How can a nanobody fit a surface where positively charged lysines and arginines lie among aromatic rings? Charged groups are costly to strip of water, while rings tend to favor burial. This site on O-phospho-L-seryl-tRNA:Cys-tRNA synthase 1 from Archaeoglobus fulgidus presents both, spread over helices, strands and loops.

Target sequence: DFINIDPLQTGGKLTEEARQALLEWGDGYSVCDFCTTGRLDEIKTPPIHDFIHNQLPKFLGCDVARVTNGAREAKFAVMHSLAKKDAWVVMDENCHYSSYVAAERAGLNIALVPKTDYPDYAITPENFAQTIEETKKRGEVVLALITYPDGNYGNLPDVKKIAKVCSEYDVPLLVNGAYAIGRMPVSLKEIGADFIVGSGHKSMAASGPIGVMGMKEEWAEIVLRRSEKYKNKEVELLGCTARGATIITLMASFPHVRERIKRWDEEVEKARRFAAEMEKLGIKQLGDNPHNHDLMFFHAEVLYEISKKAKGGRFFLYRELKSRKIHGIKPGLTRYFKLSTYGLSDEEVDYVLNAFKEIIEKYS

Starting nanobody: EVQLVESGGGLVQPGGSLRLSCAASGFTFSSYEMSWVRQAPGKGLEWVANISSSGSETDYVDSVKGRFTISRDNAKKSLYLQMNSLRAEDTAVYYCARETDTYEGFDYRGQGTLVTVSS

Structure prediction before any mutation:
């Protein structure tokens, strides 16, 4: 038994239902929208096609959805569909590496919306507007991308205002919700954006790699355009849109995920309590204040100074936490680290807090 | 492909000196902070020193401060550790390690070079 505070590993824990579904249905089948016959046709709770085309769009608050081989494929499909020679994507400085490589594969120039300075590191609608305007002087801006929240600071930018800014400049907006979809309520319609992507293995209690993609119907004819060279294939998606093992776990966990997002306020309050207690120990929470997500980023000068004295140096924190069966902070991190309280009980949160307190006292 | 190759280890008496080198290839060396880490026989990894990408800032674990000097030559894509006044407790395999730029710790290290401090 151990407590896991790694943000990458808190939203993807399989349900018991998903584990059982994997045992029964998890053979290595190829799957596509039109290829769910044979063994997979026997899945009725719900059928795979119904999940993708009916349940998923309702969950994402969009008109059309697909399952992909991770959020990176989804981002690439959108970017490549909209790409033109010498065109630009405007994307936030806090974005995930997969946004960079998707833009590179699509042949798009990248303009970064700057984050604010320490301690907030925020992406503002004003900086988004300014970057779009400046970039339009250099070439066509075919897409904007906002990370909601980002994977470093856990900041949730004002995506409704950013969507309004993008609309005023006639630039479609893609929301990268890899740490939001499946953890918190998110609706494309409520945000007012054009595309949304999520990560099943990060936030929807699914085995990966698996991603979800949602869009307004007007974009489906472009992003999901069908091949003129081969019947019933969508050109932009890389291979079949669903996989047996990963789609099975996503589907089996989905009822649980729909219920858990209703308890999001409890997760936010738990994170805020954790951060407040860490600040009493001299470990400062950076980013949004008040904080609005389970992923938190800390500046812990006290732990760095200890690392200069402790046996093992900068590896001391990893060892001290691991000896207390707390996992999720990588070896060598002391001064800055991120963690997540998502899904922890109050008792587990208290145990982790006490561990940091004991560690600091041990070396004081 | 990122490669880090350490050299310069050997047997030395207490109070002696050694200079370790690390040859880097497969990445833009001048863009990364670098560290030396070490592992004594039967023990865990221990961070020793770090140097900023430009070479202008250094930090050390207290037990080596004043005795060890980390340096780099970005033109030669090389990292160095000058070790003076060696002690028995400095006996370890020394690794050159690349710091990540995303707060994920160290992403690569070499195979190491053995330093033995014994009379």
């Amino acid at each position: 038994d151990f407590i896991n505070i790694d943000p990458l590993q808190t939203g993807g824990k399989l349900t018991e239902e998903a584990r059982q579904a994997l045992l029964e249905w998890g053979d290595g089948y190829s799957v596509c929208d039109f290829c769910t016959t044979g063994r997979l046709d026997e899945i009725k709770t719900p059928p795979i096609h119904d999940f993708i085309h009916n349940q998923l769009p309702k969950f994402l608050g969009c008109d059309v959805a697909r399952v992909t081989n991770g959020a990176r494929e989804a981002k690439f499909a959108v970017m490549h569909s909209l790409a033109k020679k010498d065109a630009w994507v405007v994307m936030d400085e806090n974005c995930h590496y997969s946004s960079y490589v998707a833009a590179e594969r699509a042949g798009l120039n990248i303009a970064l919306v700057p984050k604010t300075d320490y301690p907030d590191y925020a992406i503002t609608p004003e900086n988004f507007a300014q970057t779009i305007e400046e970039t339009k002087k250099r070439g066509e801006v075919v897409l904007a991308l906002i990370t909601y929240p980002d994977g470093n600071y856990g900041n949730l930018p004002d995506v409704k205002k950013i969507a309004k800014v993008c609309s005023e400049y006639d630039v479609p907006l893609l929301v990268n919700g890899a740490y939001a979809i499946g953890r918190m309520p998110v609706s494309l319609k409520e945000i007012g954006a054009d595309f949304i992507v999520g990560s099943g293995h990060k936030s929807m209690a699914a085995s990966g790699p698996i991603g979800v993609m949602g869009m307004k119907e007007e974009w489906a004819e472009i992003v999901l355009r069908r091949s003129e060279k081969y019947k019933n294939k969508e050109v932009e998606l890389l291979g079949c849109t669903a996989r047996g093992a990963t789609i099975i776990t996503l589907m089996a966990s989905f009822p649980h995920v729909r219920e858990r997002i209703k308890r999001w306020d409890e997760e936010v309050e738990k994170a805020r309590r954790f951060a407040a207690e860490m600040e009493k120990l001299g470990i400062k929470q950076l980013g949004d204040n008040p904080h609005n997500h389970d992923l938190m980023f800390f500046h812990a000068e006290v732990l760095y100074e200890i690392s200069k004295k402790a046996k093992g140096g900068r590896f001391f924190l990893y060892r001290e936490l691991k000896s207390r069966k707390i996992h999720g902070i990588k070896p060598g991190l002391t001064r800055y680290f991120k963690l997540s309280t998502y899904g922890l009980s109050d008792e587990e949160v208290d145990y982790v807090l006490n561990a940091f307190k004991e560690i600091i006292e041990k070396y004081s | 492909e990122v490669q880090l190759v350490e050299s310069g280890g050997g047997l030395v008496q207490p109070g002696g000196s050694l200079r370790l080198s690390c040859a880097a290839s497969g990445f833009t060396f001048s863009s990364y902070e670098m560290s030396w880490v070490r592992q004594a026989p039967g023990k865990g990894l221990e961070w020793v020193a770090n140097i900023s990408s430009s070479g202008s800032e250094t930090d050390y674990v207290d037990s080596v401060k004043g005795r060890f000097t980390i340096s780099r030559d970005n033109a030669k894509k090389s990292l160095y550790l000058q070790m003076n006044s060696l002690r028995a407790e400095d006996t370890a395999v020394y690794y050159c390690a690349r710091e990540t730029d995303t707060y994920e710790g160290f992403d690569y290290r070499g195979q190491g070079t053995l330093v033995t401090v014994s009379s």

All structures and outcomes here are computed predictions, not measurements. Residues are numbered sequentially along each chain, without an antibody numbering scheme. Each variant is compared with its parent, the best design so far.

## Variant 1: F106W

Binder F106, in the CDR3 loop, rests against target R314 and F315. Which word fits binding with F106W: stronger or weaker?

Prediction: Much weaker. No reliable bound arrangement emerges, so there are no new contacts to inspect. Tryptophan's double ring may be too large for this spot.

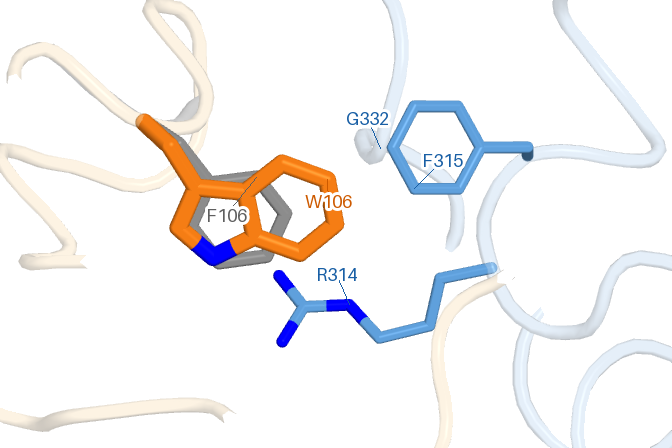
F106W beside target R314, F315 and G332, with the old side chain gray, the new one orange and target residues blue. Each close-up shows one of several predicted models, with close polar atoms joined by dashes; some don't hold up in repeat predictions, and the text doesn't count them.

## Variant 2: E99D/D101G

In the binder's CDR3, E99 forms a salt bridge with target R314, while D101 has no steady partner. True or false: E99D/D101G changes binding very little.

Prediction: False; modelled binding improves, and this becomes the parent. D99 keeps the bridge, and G101 grazes target Y336. Binder Y103 leaves Y336 to hydrogen-bond with target N152 and lie against K338, while binder E104 gains a salt bridge to target K330. A shorter acid and a flexible glycine may let the loop resettle, though neither edit can be credited alone.

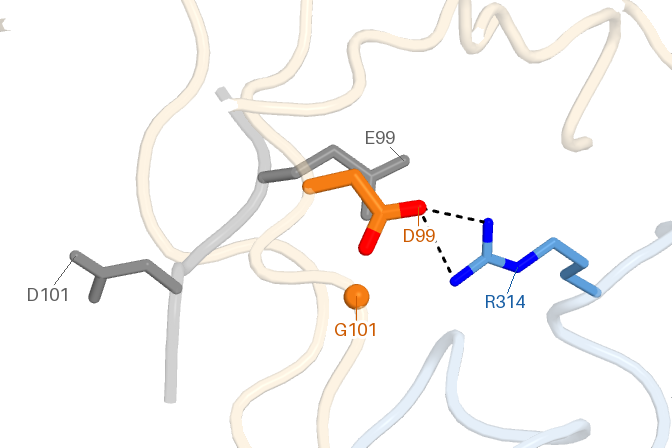
E99D/D101G, shown with target R314.

## Variant 3: D99N

Binder D99 pairs with the positive charge of target R314. Is D99N a neutral change as far as binding goes?

Prediction: No, it is expected to be highly detrimental. The binder cannot be placed with confidence. Asparagine keeps roughly the same size but lacks the charge, suggesting that the salt bridge matters.

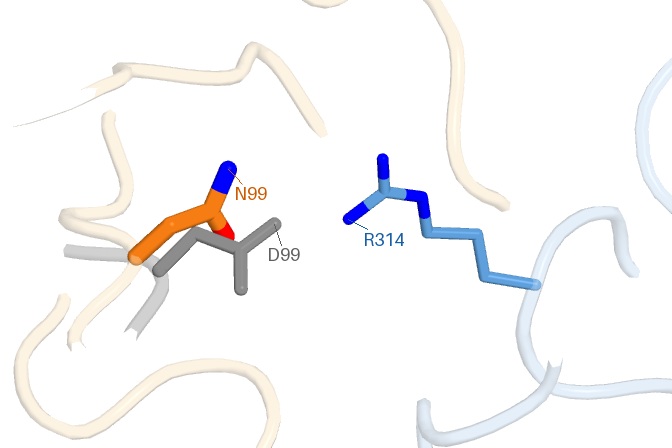
D99N, shown with target R314.

## Variant 4: D59E/D99E

Binder D59, in CDR2, hydrogen-bonds to target Y304 and forms a salt bridge with K308; binder D99 pairs with target R314. Would D59E/D99E make a stronger or a weaker candidate?

Prediction: Far weaker, it seems, with no dependable model of the complex. Both acids keep their charge but grow by one carbon, which may misalign them. Their separate effects are unresolved.

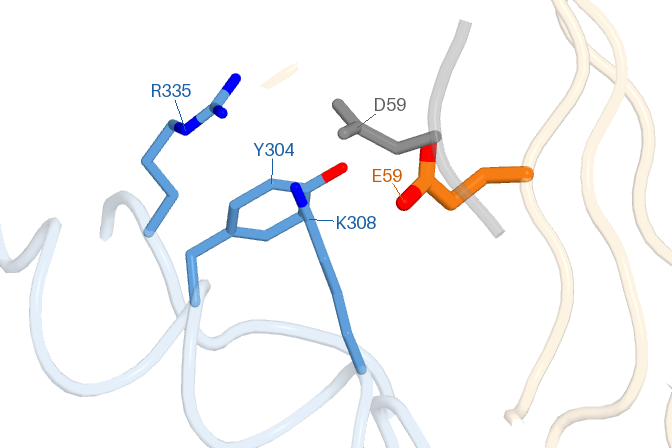
The D59E edit with target Y304, K308 and R335.

## Variant 5: D59S/D99E

The same binder acids are edited: D59, which meets target Y304 and K308, and D99, which meets R314. A quick check on D59S/D99E: gain, loss or wash?

Prediction: A large loss, and no convincing pose. Serine is short and uncharged, so it cannot preserve the bridge to K308. The starting design docks with E99, which casts suspicion on position 59 here and in variant 4 without isolating it.

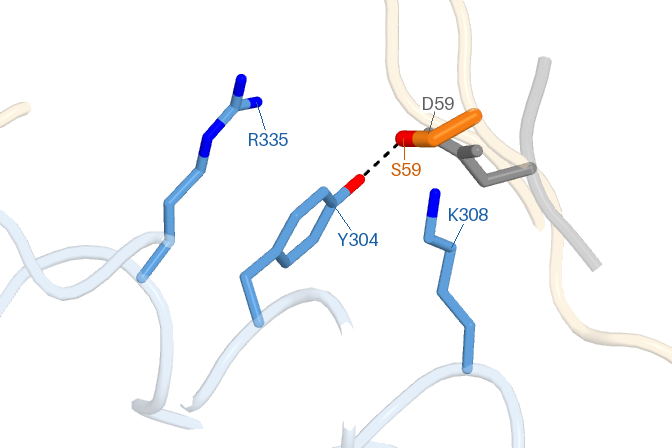
The D59S edit with target Y304, K308 and R335.

## Variant 6: F106L

In this parent, binder F106 lies against target R314, F315 and G332. Choose the word for binding with F106L: stronger or weaker?

Prediction: Much weaker, with the binder's placement uncertain. Leucine is hydrophobic but lacks a flat ring, which probably suits the planar groups of arginine and phenylalanine.

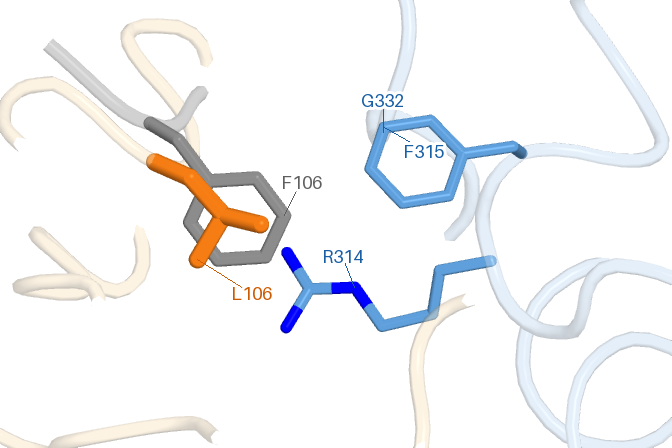
F106L beside target R314, F315 and G332.

## Variant 7: N50T

Binder N50, in CDR2, only brushes target Y304 and R314. True or false: N50T leaves binding much as it is in the parent.

Prediction: False; computed binding improves, and the edit is carried forward. T50 hydrogen-bonds to R314. Its hydroxyl presumably sits better than the asparagine amide, giving the arginine another polar partner alongside binder D99.

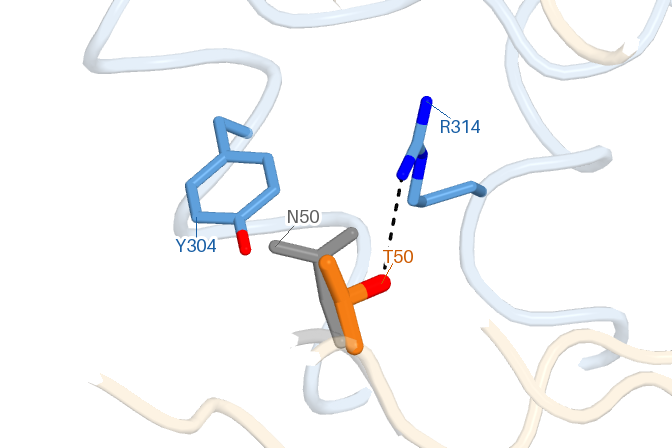
N50T beside target Y304 and R314.

## Variant 8: Y103E/F106H

Binder Y103 hydrogen-bonds to target N152 and leans on F297 and K338. Binder F106 meets target R314, F315 and G332. Is Y103E/F106H neutral for binding?

Prediction: No, it looks severely detrimental, and no trustworthy complex results. Both replacements are more polar and may give up useful hydrophobic packing, but either could drive the loss.

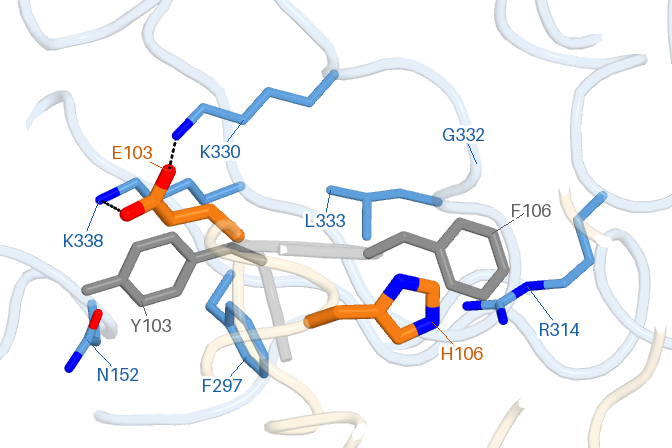
Y103E/F106H with target N152, F297, R314, K330, G332, L333 and K338.

## Variant 9: S35Q/Y103W

Binder S35, in CDR1, lightly touches target R314, while binder Y103 sits against target N152, F297 and K338. Would S35Q/Y103W be a stronger or a weaker candidate?

Prediction: Much weaker, it seems. Its contacts are unknown and so offer no explanation. Both side chains grow, making crowding possible at either position.

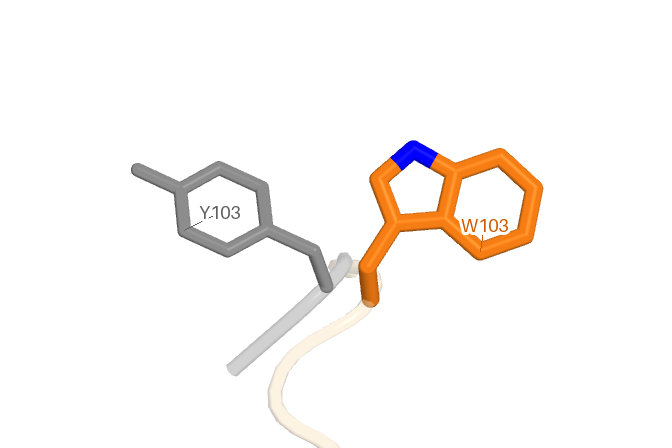
The Y103W edit, with the old binder laid onto the new pose and no target residue close enough to draw.

## Variant 10: Y103N/E104Q

Binder Y103 contacts target N152, F297 and K338, and its neighbor E104 forms a salt bridge with target K330. Is Y103N/E104Q a gain, a loss or a wash?

Prediction: A heavy loss, leaving no well-defined bound position. A ring and a charge disappear together, and either absence might be responsible.

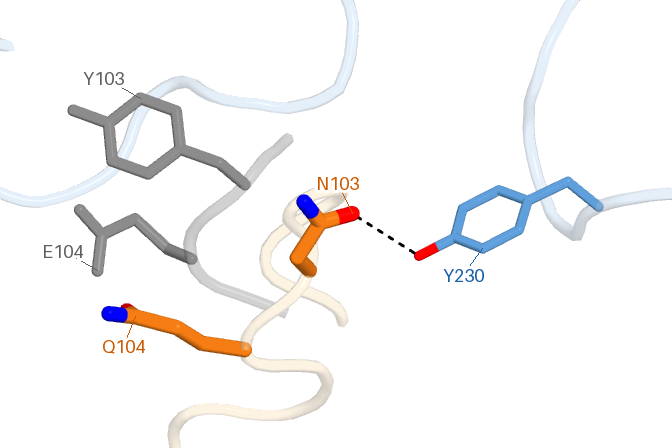
Y103N/E104Q with target Y230, the old binder laid onto the new pose.

## Variant 11: T102S/Y103W

In CDR3, binder T102 skims target L333, and binder Y103 engages target N152, F297 and K338. Which describes binding with T102S/Y103W: stronger or weaker?

Prediction: Stronger, and this is the new parent. S102 settles against F297. W103 gives up the hydrogen bond to N152 but covers target N152, Y153, F297 and K338. Broader packing may outweigh the lost bond, although the edits share the credit. Since W103 also appears in variant 9, that loss may stem from S35Q, or tryptophan may need the smaller serine beside it.

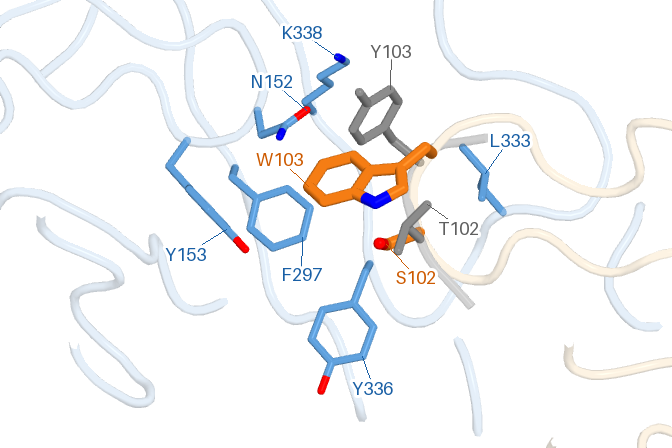
T102S/Y103W with target N152, Y153, F297, L333, Y336 and K338.

## Variant 12: F106I

Binder F106 still nestles against target R314, F315 and G332. True or false: F106I makes little difference to binding.

Prediction: False; modelled binding deteriorates. I106 makes only glancing contact with target R314, F315 and K330. Binder V61 gains contact with target K308 and binder E104 a backbone hydrogen bond with K330, but binder K43 nears the like-charged target K311. As with leucine, a branched side chain seems a poor substitute for the ring.

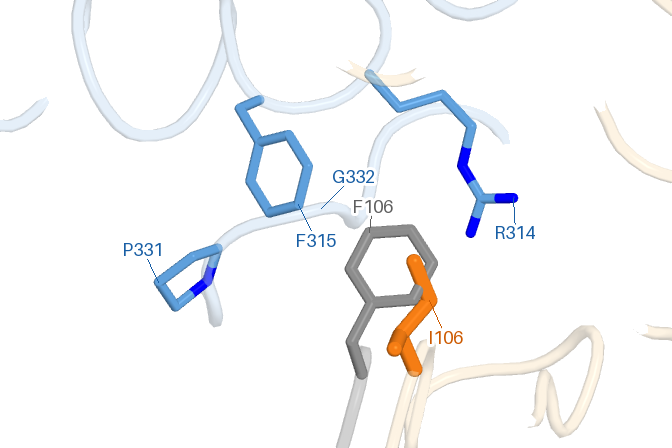
F106I beside target R314, F315, P331 and G332.

## Variant 13: W103L

Binder W103 spans target N152, Y153, F297 and K338. Is W103L a neutral edit for binding?

Prediction: No, it is probably detrimental. L103 scarcely reaches target N152, K330 and L333, and binder W47 loses its packing against target F315. Binder V61 again meets target K308, and binder K43 approaches target K311. Leucine may be too small to cover the patch that tyrosine or tryptophan occupies.

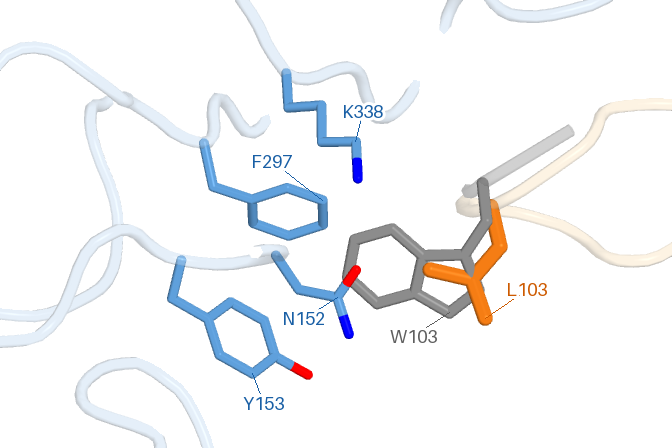
W103L beside target N152, Y153, F297 and K338.

## Variant 14: D99Y/E104H

Binder D99 and E104 form salt bridges with target R314 and K330, respectively. Would D99Y/E104H give a stronger or a weaker candidate?

Prediction: Far weaker, it seems, with no credible docked structure. Removing both negative charges likely costs both bridges, and tyrosine may add crowding. The two edits cannot be weighed separately.

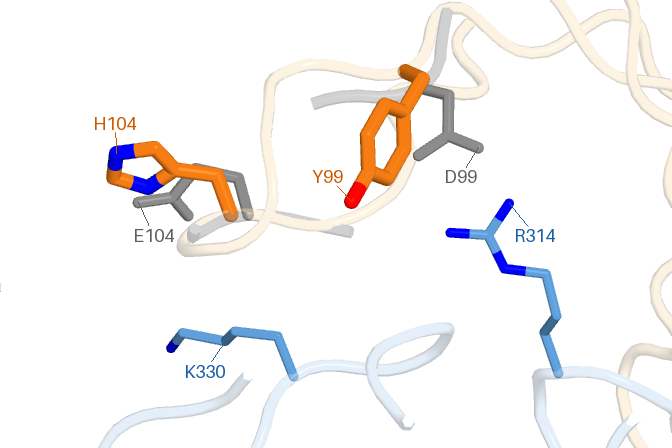
D99Y/E104H with target R314 and K330.

## What this target wants

The best design overall is variant 11, carrying N50T/E99D/D101G/T102S/Y103W. It is predicted to bind far better than the start, with moderate confidence in the modelled interface.

Final sequence: EVQLVESGGGLVQPGGSLRLSCAASGFTFSSYEMSWVRQAPGKGLEWVATISSSGSETDYVDSVKGRFTISRDNAKKSLYLQMNSLRAEDTAVYYCARDTGSWEGFDYRGQGTLVTVSS

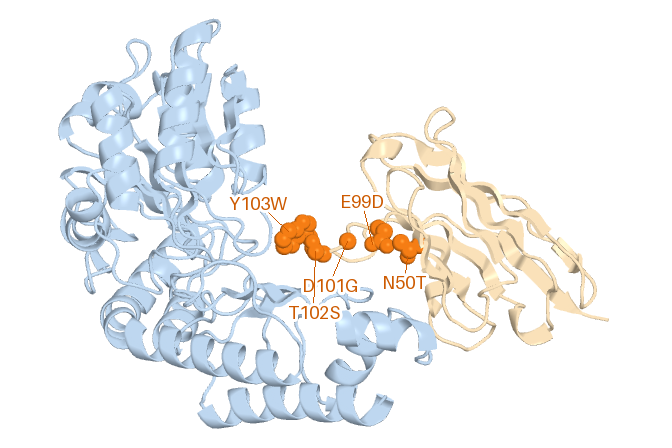
The final complex, with the target pale blue, the binder pale orange and side chains that differ from the start as orange spheres.

The predictions favor binder acids facing the target's positive charges: D59 at K308, D99 at R314 and E104 at K330. Target R314 also takes a hydrogen bond from the small hydroxyl side chain of binder T50.

They also favor aromatic rings matched to their surroundings. Binder position 106 prefers phenylalanine against target R314, F315 and G332, while position 103 suits tryptophan, with serine at 102, over the patch around target F297.

The binder's framework supplies further contacts, untested by these edits. Its V37, L45 and W47 gather around target F315, and backbone hydrogen bonds link its L45, W47 and D62 to target R319, G312 and K308, respectively.

The predictions argue against removing the charge at binder position 99, putting a larger ring or an aliphatic side chain at 106 and, probably, shrinking 103. Changes to D59 or E104, and glutamine at 35, also warrant caution, though that evidence comes only from paired edits.